# Redesigning a minibinder against a nuclear transport factor 2 family protein

The target is a nuclear transport factor 2 family protein from Kitasatospora.

Target sequence: MPRTPQQIFESYIHAGPLSRDADALAEAFTEDGVFEAPFVPADAEFPRRLVGREQIRSAMAAHYARGGKAGRTPNFAKSSFVLHTTTDPDVFIAEIDTVFDGDGDEGDTTASLVQIFRIRDDRIARLRDYFAPDLVD

Starting binder sequence: ERVSFLAAQIRKQSPDEREKFYRMRARFYRKLLEIVRKAKPDPDKRKYLKRILRRVLDEMEVLAPYFPELESVYEELKKIYEELEKQ

Folding the sequences together gives this model.
Amino acid sequence: MPRTPQQIFESYIHAGPLSRDADALAEAFTEDGVFEAPFVPADAEFPRRLVGREQIRSAMAAHYARGGKAGRTPNFAKSSFVLHTTTDPDVFIAEIDTVFDGDGDEGDTTASLVQIFRIRDDRIARLRDYFAPDLVD
Amino acid sequence: ERVSFLAAQIRKQSPDEREKFYRMRARFYRKLLEIVRKAKPDPDKRKYLKRILRRVLDEMEVLAPYFPELESVYEELKKIYEELEKQ
Repeated sequence: MPRTPQQIFESYIHAGPLSRDADALAEAFTEDGVFEAPFVPADAEFPRRLVGREQIRSAMAAHYARGGKAGRTPNFAKSSFVLHTTTDPDVFIAEIDTVFDGDGDEGDTTASLVQIFRIRDDRIARLRDYFAPDLVD
Repeated sequence: ERVSFLAAQIRKQSPDEREKFYRMRARFYRKLLEIVRKAKPDPDKRKYLKRILRRVLDEMEVLAPYFPELESVYEELKKIYEELEKQ
């Protein structure tokens, strides 16, 4: 039985943000899978486009080694997502709110983003990750 | 519908991973309860403690459907939090 969008997405976030496991994350893609980050500037360290599992694995391993958002860990109880299906059964959209706890008198901050997934052979063939680049560094 | 990342994490865990997660969290929450029962915070530390307790309670509320064994510790921490809110 093919996996549902929710099963695919939950496996993806488990490998990525929850586990920070670059090998598992790369395995979530097809061998020729493509990752894109259209809002990332050309001069950023995080790549705008990765083609194939090895590029994805290598870039994500380097990203996780850098510690992400200055060492802050998301509040996973407050962070959430909504999945939207489309008229194309191979495409779904994740609307994501990542919440970081406030400090002292500061309130929480939310990094909202959208991811568009194209699925083939029960794996991610293409992921377009529309995140604001200032929330990566 | 809207799904928390923590709930998604727990649904993905194997039985062994869930048992380890539960054991670590329960130990942490029980330790926190012992500390806050003995605490006599001044006004500045009370603000900090309320913030910590609110975050812990938010987490435990997501965990409740998966770990009903945490209910007693949750209720005790919640009571302390509510008393701090009144001060």

Both the structures and the binding outcomes described here are computed from models of the two proteins together; none of them has been measured.

1. Against the target, the V3T/E59L variant is predicted to perform far worse than the baseline, which here is the starting design. Val3 sits in the binder's N-terminal loop, where its backbone hydrogen-bonds with the backbone of target Phe81 and its side chain rests on the same residue. Glu59, on the binder's third helix, only grazes target Ala77. The model finds no reliable placement for the variant, so its new contacts can't be read. A threonine backbone could still pair with Phe81, and the old contacts don't explain so large a loss. The baseline stays.

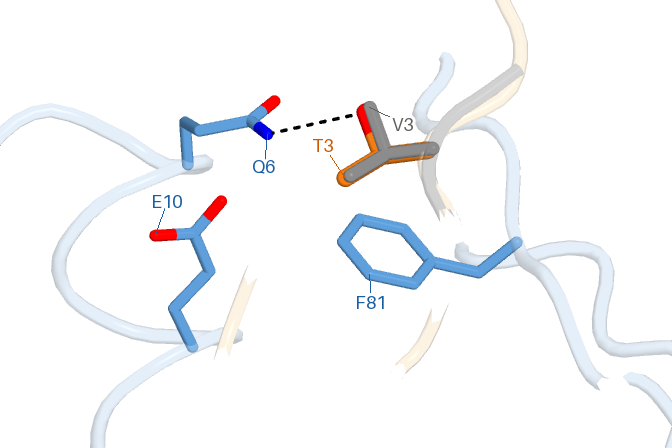
Close-up of V3T, with the old side chain in gray, the new one in orange and target residues Gln6, Glu10 and Phe81 in blue. Each close-up shows one of several predicted models, with close polar atoms joined by dashes; the text counts only contacts that most of the models share.

2. The F5L/E59H variant of the binder is predicted to engage the target far less strongly than the baseline. Phe5 opens the binder's first helix. Its ring lies among target Ile13, Phe76, Ser79, Ser80, Phe81 and Ile96, while its backbone hydrogen-bonds with those of Phe76 and Ser79. Glu59 has only its slight touch on Ala77. The variant's pose is too uncertain to show what replaces these contacts. Leucine is smaller than phenylalanine and has no aromatic ring, so it probably fills this site less well, though E59H may share the blame. The baseline is unchanged.

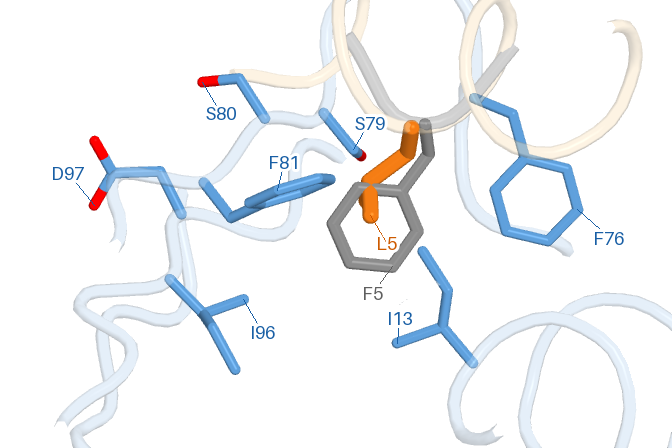
Close-up of F5L, with the variant laid onto the earlier design's pose, showing target residues Ile13, Phe76, Ser79, Ser80, Phe81, Ile96 and Asp97.

3. The predicted outcome of K12H/R51T for engagement of the target is an improvement. Lys12, on the first helix, hydrogen-bonds to target Ser11 and lies against Ser11 and His14. His12 keeps the packing but not the hydrogen bond. On the third helix, Arg51 gives up a salt bridge with target Asp103, and Thr51 makes no lasting contact. On paper the interface loses polar contacts, so the contacts don't explain the gain, nor do they show which mutation brings it. Both are carried forward in the new baseline.

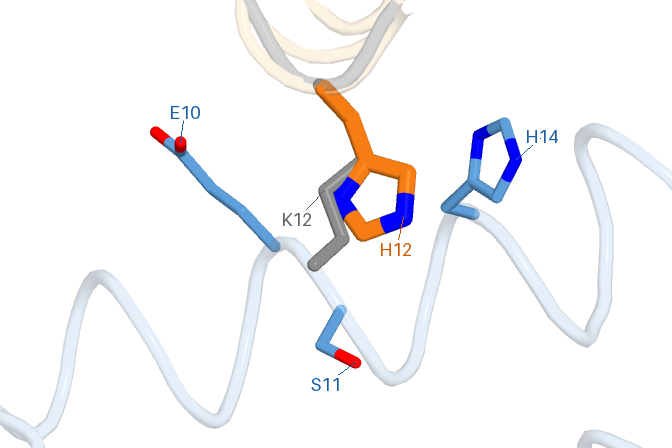
Close-up of K12H, showing target residues Glu10, Ser11 and His14.

4. With R2L/L6F/H12L/E59V, the binder is predicted to hold the target far less firmly than the baseline does. In the baseline, Arg2 in the N-terminal loop forms salt bridges with target Glu95 and Asp97 and also contacts Ser80 and Val82. Leu6 packs against Phe76 and Ala77, His12 against Ser11 and His14, and Glu59 grazes Ala77. The variant has no dependable pose. Leucine at position 2 has no charge to offer the two acids, a likely contributor, but four mutations arrive together and none can be singled out. The baseline stands.

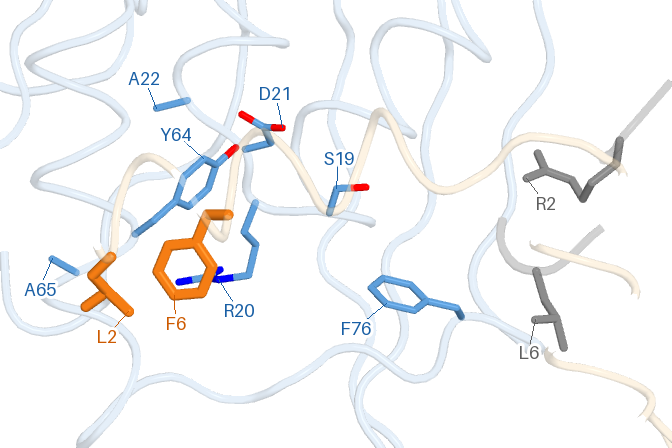
Close-up of R2L and L6F, with the variant laid onto the earlier design's pose, showing target residues Ser19, Arg20, Asp21, Ala22, Tyr64, Ala65 and Phe76.

5. Against the target, the L6D/K45E variant is predicted to perform far worse than the baseline. Leu6, on the first helix, sets a greasy side chain against target Phe76 and Ala77, and its backbone hydrogen-bonds with that of Phe76. Lys45, on the third helix, has no steady contact with the target. How the variant would sit is unclear from the model. Aspartate would bring a negative charge to a nonpolar patch, which is a plausible reason for the loss, although K45E reverses a charge at the same time. Neither mutation is kept.

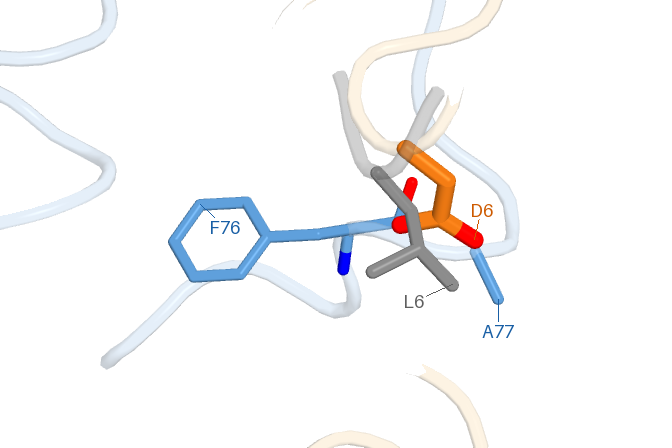
Close-up of L6D, showing target residues Phe76 and Ala77.

6. The E1W/F5L/L6F/D58Y variant of the binder is predicted to engage the target far less strongly than the baseline. Glu1 lightly touches target Phe81 and Val82, and Asp58, on the third helix, lightly touches Lys78. Phe5 and Leu6 do much more, together covering Phe76 and its neighbors. No trustworthy pose emerges for the variant. Swapping leucine and phenylalanine between positions 5 and 6 keeps both hydrophobic but changes the size of each, which may spoil the fit. The changes at 1 and 58 blur that reading. The baseline holds.

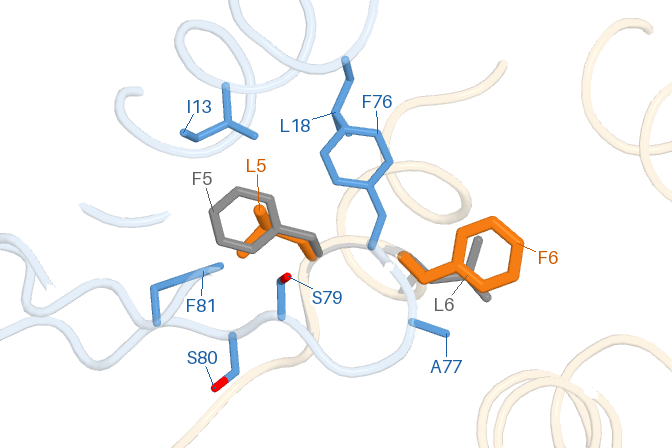
Close-up of F5L and L6F, showing target residues Ile13, Leu18, Phe76, Ala77, Ser79, Ser80 and Phe81.

7. The predicted outcome of V3I/L6Q/A8I/H12T for engagement of the target is a loss. This time the pose is readable, and most contacts survive. Ile3 and Gln6 keep those of Val3 and Leu6. Ile8, on the first helix, adds target Ile13 and Leu18 to the Glu10 and Phe81 that Ala8 touches. Thr12 keeps His14 but trades Ser11 for Glu10. Binder Ser4 also gains hydrogen bonds to the backbone of Phe76 and Ala77, and Arg11 now packs on Glu10. More contact does not mean a better prediction here; the polar amide of Gln6 against Phe76 and Ala77 is one possible cost. The baseline remains.

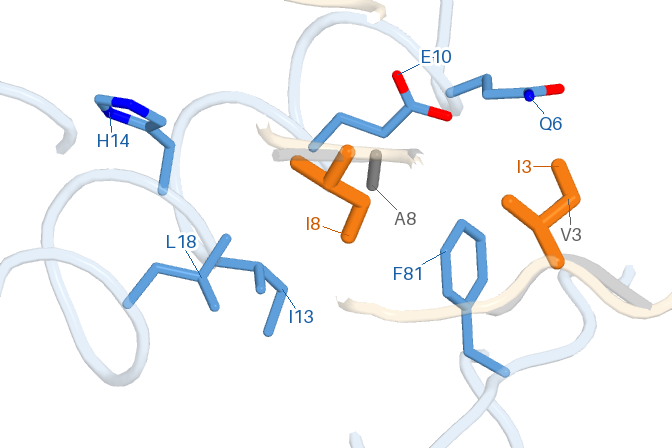
Close-up of V3I and A8I, showing target residues Gln6, Glu10, Ile13, His14, Leu18 and Phe81.

8. With F5A/R55Q, the binder is predicted to hold the target less firmly than the baseline does. Ala5 loses every steady contact that Phe5 makes. On the third helix, Arg55 forms a salt bridge with target Asp101 and hydrogen-bonds to the backbone of Gly102. Gln55 instead hydrogen-bonds to the backbone of Pro74 and Phe76 and packs on Asn75. The small alanine side chain probably leaves the site of the Phe5 ring largely empty, but the loss of the Asp101 salt bridge could matter too. Neither mutation is carried forward.

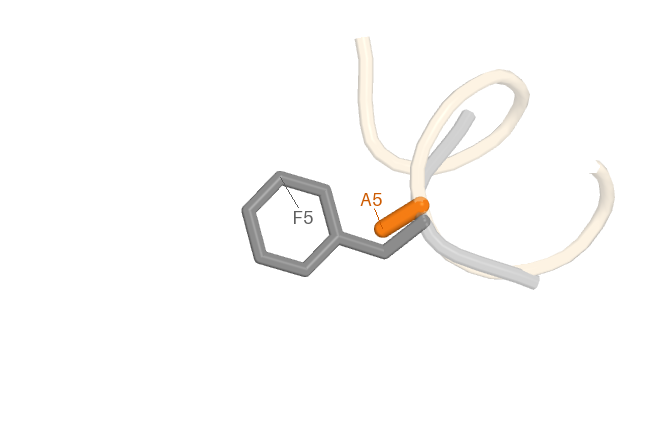
Close-up of F5A, with the old binder laid onto the new pose and no target residue close enough to be drawn.

9. Against the target, the V3T/L6E/Q9L/H12M variant is predicted to perform far worse than the baseline. Besides Val3, Leu6 and His12, it alters Gln9, a first-helix residue that lies against target Leu18. The modeled pose is not firm enough to follow any of the four into new contacts. Glutamate at position 6 would set a negative charge beside Phe76 and Ala77, a likely handicap, yet its share of the loss can't be separated from that of the other three. The baseline is retained.

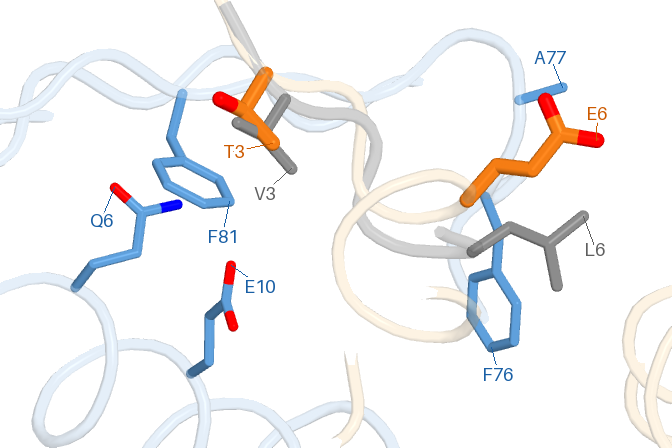
Close-up of V3T and L6E, showing target residues Gln6, Glu10, Phe76, Ala77 and Phe81.

10. The R55K/V62L variant of the binder is predicted to engage the target far less strongly than the baseline. Lys55 drops the salt bridge with target Asp101 and the hydrogen bond to the backbone of Gly102, and only skims Lys78, Asp101 and Gly102. Leu62, also on the third helix, still packs on Ala77 as Val62 does. Elsewhere Phe5 gains Leu18, while Ala8 loses Phe81. Lysine has the same charge as arginine but a smaller charged group, which may suit this loop less. V62L could also contribute. The baseline doesn't change.

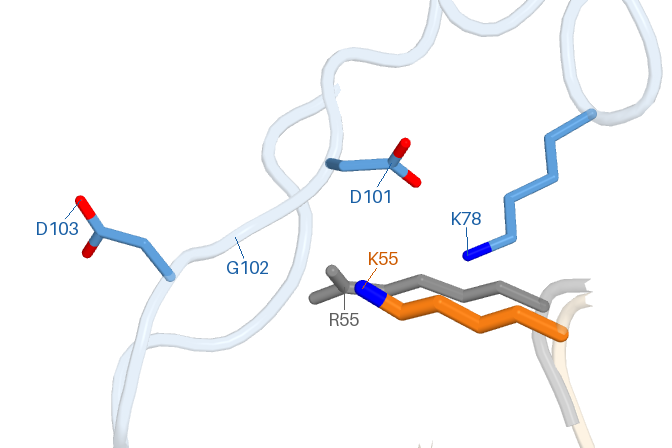
Close-up of R55K, showing target residues Lys78, Asp101, Gly102 and Asp103.

11. The predicted outcome of F5E/Q9M for engagement of the target is a large loss. Phe5 sits among mostly hydrophobic target residues, including Ile13, Phe76, Phe81 and Ile96, and Gln9 packs on Leu18. The variant can't be placed with confidence. A charged glutamate in place of the aromatic ring is poorly matched to those neighbors, which probably hurts; what Q9M does on its own stays unknown. Both mutations are dropped.

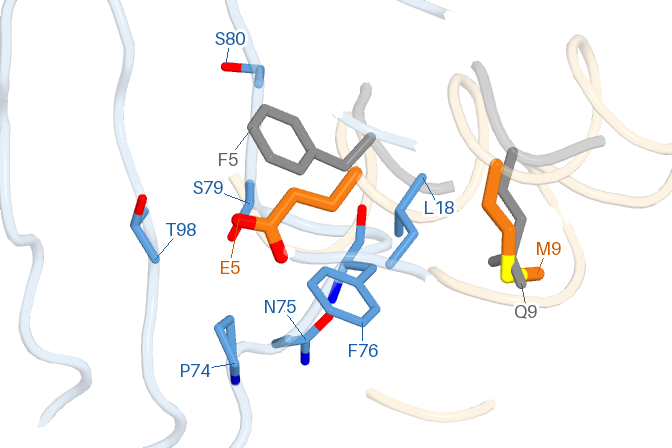
Close-up of F5E and Q9M, with the variant laid onto the earlier design's pose, showing target residues Leu18, Pro74, Asn75, Phe76, Ser79, Ser80 and Thr98.

12. With L6A/V62I, the binder is predicted to hold the target far less firmly than the baseline does. Leu6 and Val62 approach target Ala77 from two different helices, and Leu6 also covers Phe76. The model gives no secure pose from which to judge their replacements. Alanine keeps position 6 nonpolar but removes much of its bulk, so lost packing is a reasonable inference. Isoleucine adds a little bulk at 62, and its effect can't be isolated. The baseline carries on.

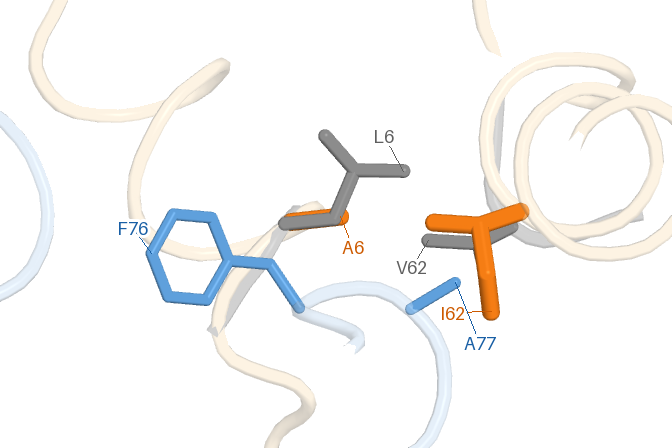
Close-up of L6A and V62I, showing target residues Phe76 and Ala77.

13. Against the target, the F5L/Q9R variant is predicted to perform far worse than the baseline. Leu5 again replaces the ring that touches target Ile13, Phe76 and Phe81, now alongside a positive charge at position 9, where Gln9 lies against Leu18. The variant's position on the target is left unresolved. The smaller, nonaromatic leucine is again a likely weakness, with Q9R as a possible second one. The baseline is kept.

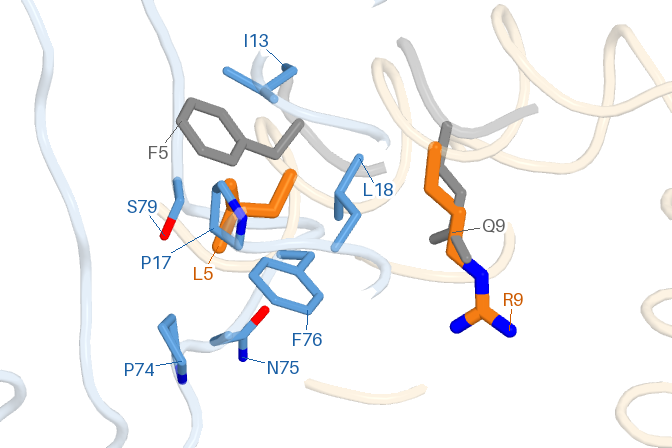
Close-up of F5L and Q9R, with the variant laid onto the earlier design's pose, showing target residues Ile13, Pro17, Leu18, Pro74, Asn75, Phe76 and Ser79.

14. The L6H/R11T/K47Q/E59Q variant of the binder is predicted to engage the target far less strongly than the baseline. Leu6 packs on target Phe76 and Ala77, and Arg11, on the same helix, forms a salt bridge with Glu10. On the third helix, Lys47 and Glu59 only brush Asp105 and Ala77. The variant's own contacts can't be trusted. Threonine is uncharged and can't replace the Glu10 salt bridge, a probable cost, but L6H changes a better-packed residue at the same time. None of the four is adopted.

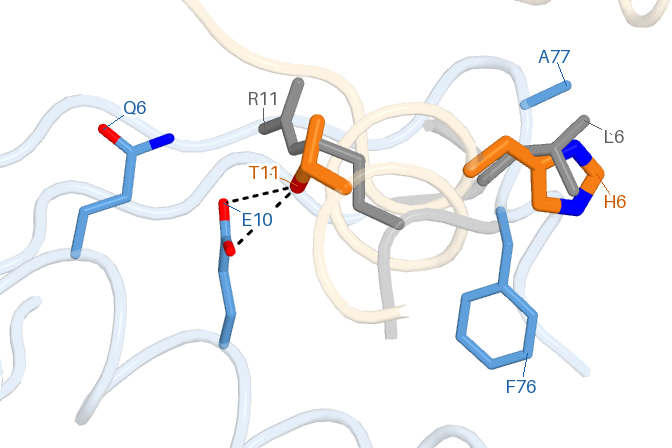
Close-up of L6H and R11T, showing target residues Gln6, Glu10, Phe76 and Ala77.

15. The predicted outcome of V3T/Q13L/V56A/L77I for engagement of the target is an improvement. Thr3 keeps both the backbone pairing with target Phe81 and the packing on it. Leu13, in the loop after the first helix, now grazes His14. Ala56 on the third helix and Ile77 on the fourth touch nothing steadily, like the residues they replace. Elsewhere Arg2 gains packing on Phe81, and Arg55 gains Asn75 and a hydrogen bond to the backbone of Thr73. These added arginine contacts may help, but no single mutation can claim them. All four join the new baseline.

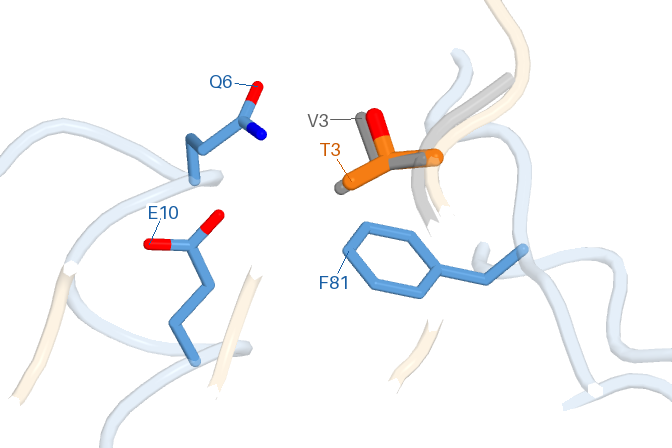
Close-up of V3T, showing target residues Gln6, Glu10 and Phe81.

16. With E1P/A8R/Q9E/R11K, the binder is predicted to hold the target far less firmly than the baseline does. Pro1 touches target Phe81 and Val82 as lightly as Glu1 does. Arg8 adds a salt bridge with Glu10, while Lys11 loses the one Arg11 makes. Glu9 gains a hydrogen bond to His14 and stays on Leu18. Arg2 and Ser4 pick up hydrogen bonds to the target's backbone, but Arg2 leaves Ser80, Phe5 loses its backbone pairing with Phe76, and His12 leaves Ser11. With gains and losses so mixed, the contacts don't account for the size of the drop. The baseline stays in place.

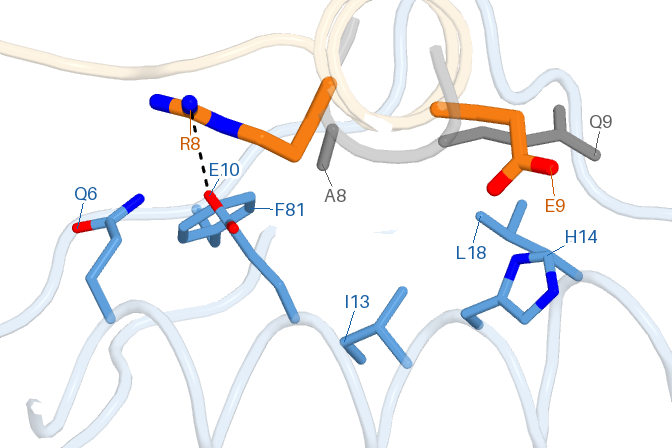
Close-up of A8R and Q9E, showing target residues Gln6, Glu10, Ile13, His14, Leu18 and Phe81.

17. Against the target, the E1T/T51R variant is predicted to perform better than the baseline. Thr1 touches target Phe81 and Val82 as faintly as Glu1 does. Arg51 lightly meets Asp101 and Gly102, where Thr51 brushes Gly102, Asp103 and Gly104. A positive charge near this acidic loop may help, though the contact is slight and E1T removes a negative charge from the binder at the same time. Both mutations are carried forward.

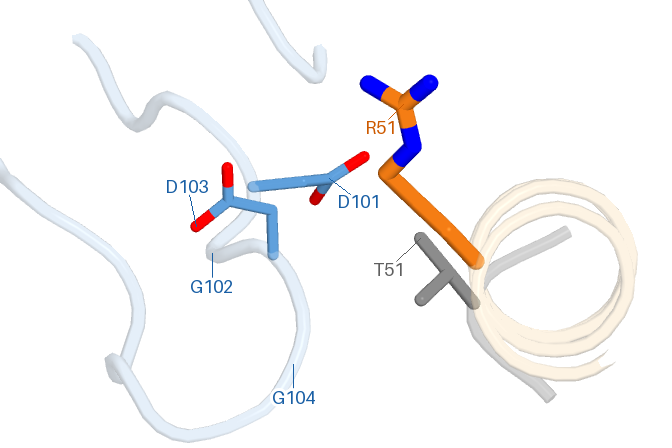
Close-up of T51R, showing target residues Asp101, Gly102, Asp103 and Gly104.

This last variant is the overall best, predicted to be far better than the starting design. It differs from the start by E1T, V3T, K12H, Q13L, V56A and L77I; position 51 is arginine again.

Final binder sequence: TRTSFLAAQIRHLSPDEREKFYRMRARFYRKLLEIVRKAKPDPDKRKYLKRILRRALDEMEVLAPYFPELESVYEEIKKIYEELEKQ

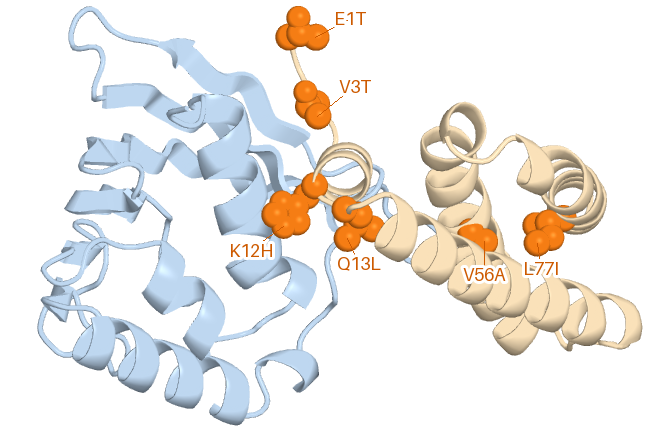
The whole final complex, with the target in pale blue, the binder in pale orange and the side chains that differ from the start as orange spheres.

The predictions favor a binder that sets the start of its first helix against the target's Phe76 to Phe81 stretch. Position 5 wants phenylalanine: leucine, alanine and glutamate appear only in losing variants, though always with other mutations. Position 6 favors leucine, since smaller, larger, polar and charged replacements all come with losses, again never alone. Position 3 is more forgiving, because its backbone makes the pairing with Phe81, and threonine appears in both losing and improved variants.

Around this core, arginine suits position 2, facing Glu95 and Asp97, and position 55, facing Asp101 and the neighboring backbone; lysine and glutamine at 55 both accompany losses. Arg11 answers Glu10. Histidine at 12 is favored over the leucine, threonine and methionine tried, with the same caution about shared changes. Gln9 against Leu18, the small Ala8 and Val62 on Ala77 are best left alone until tested singly. Position 51 is unsettled, as both threonine and arginine arrive in improved variants.

What to avoid is charge beside Phe76 and Ala77, a shrunken side chain at position 5, and the assumption that extra contacts mean stronger predicted binding.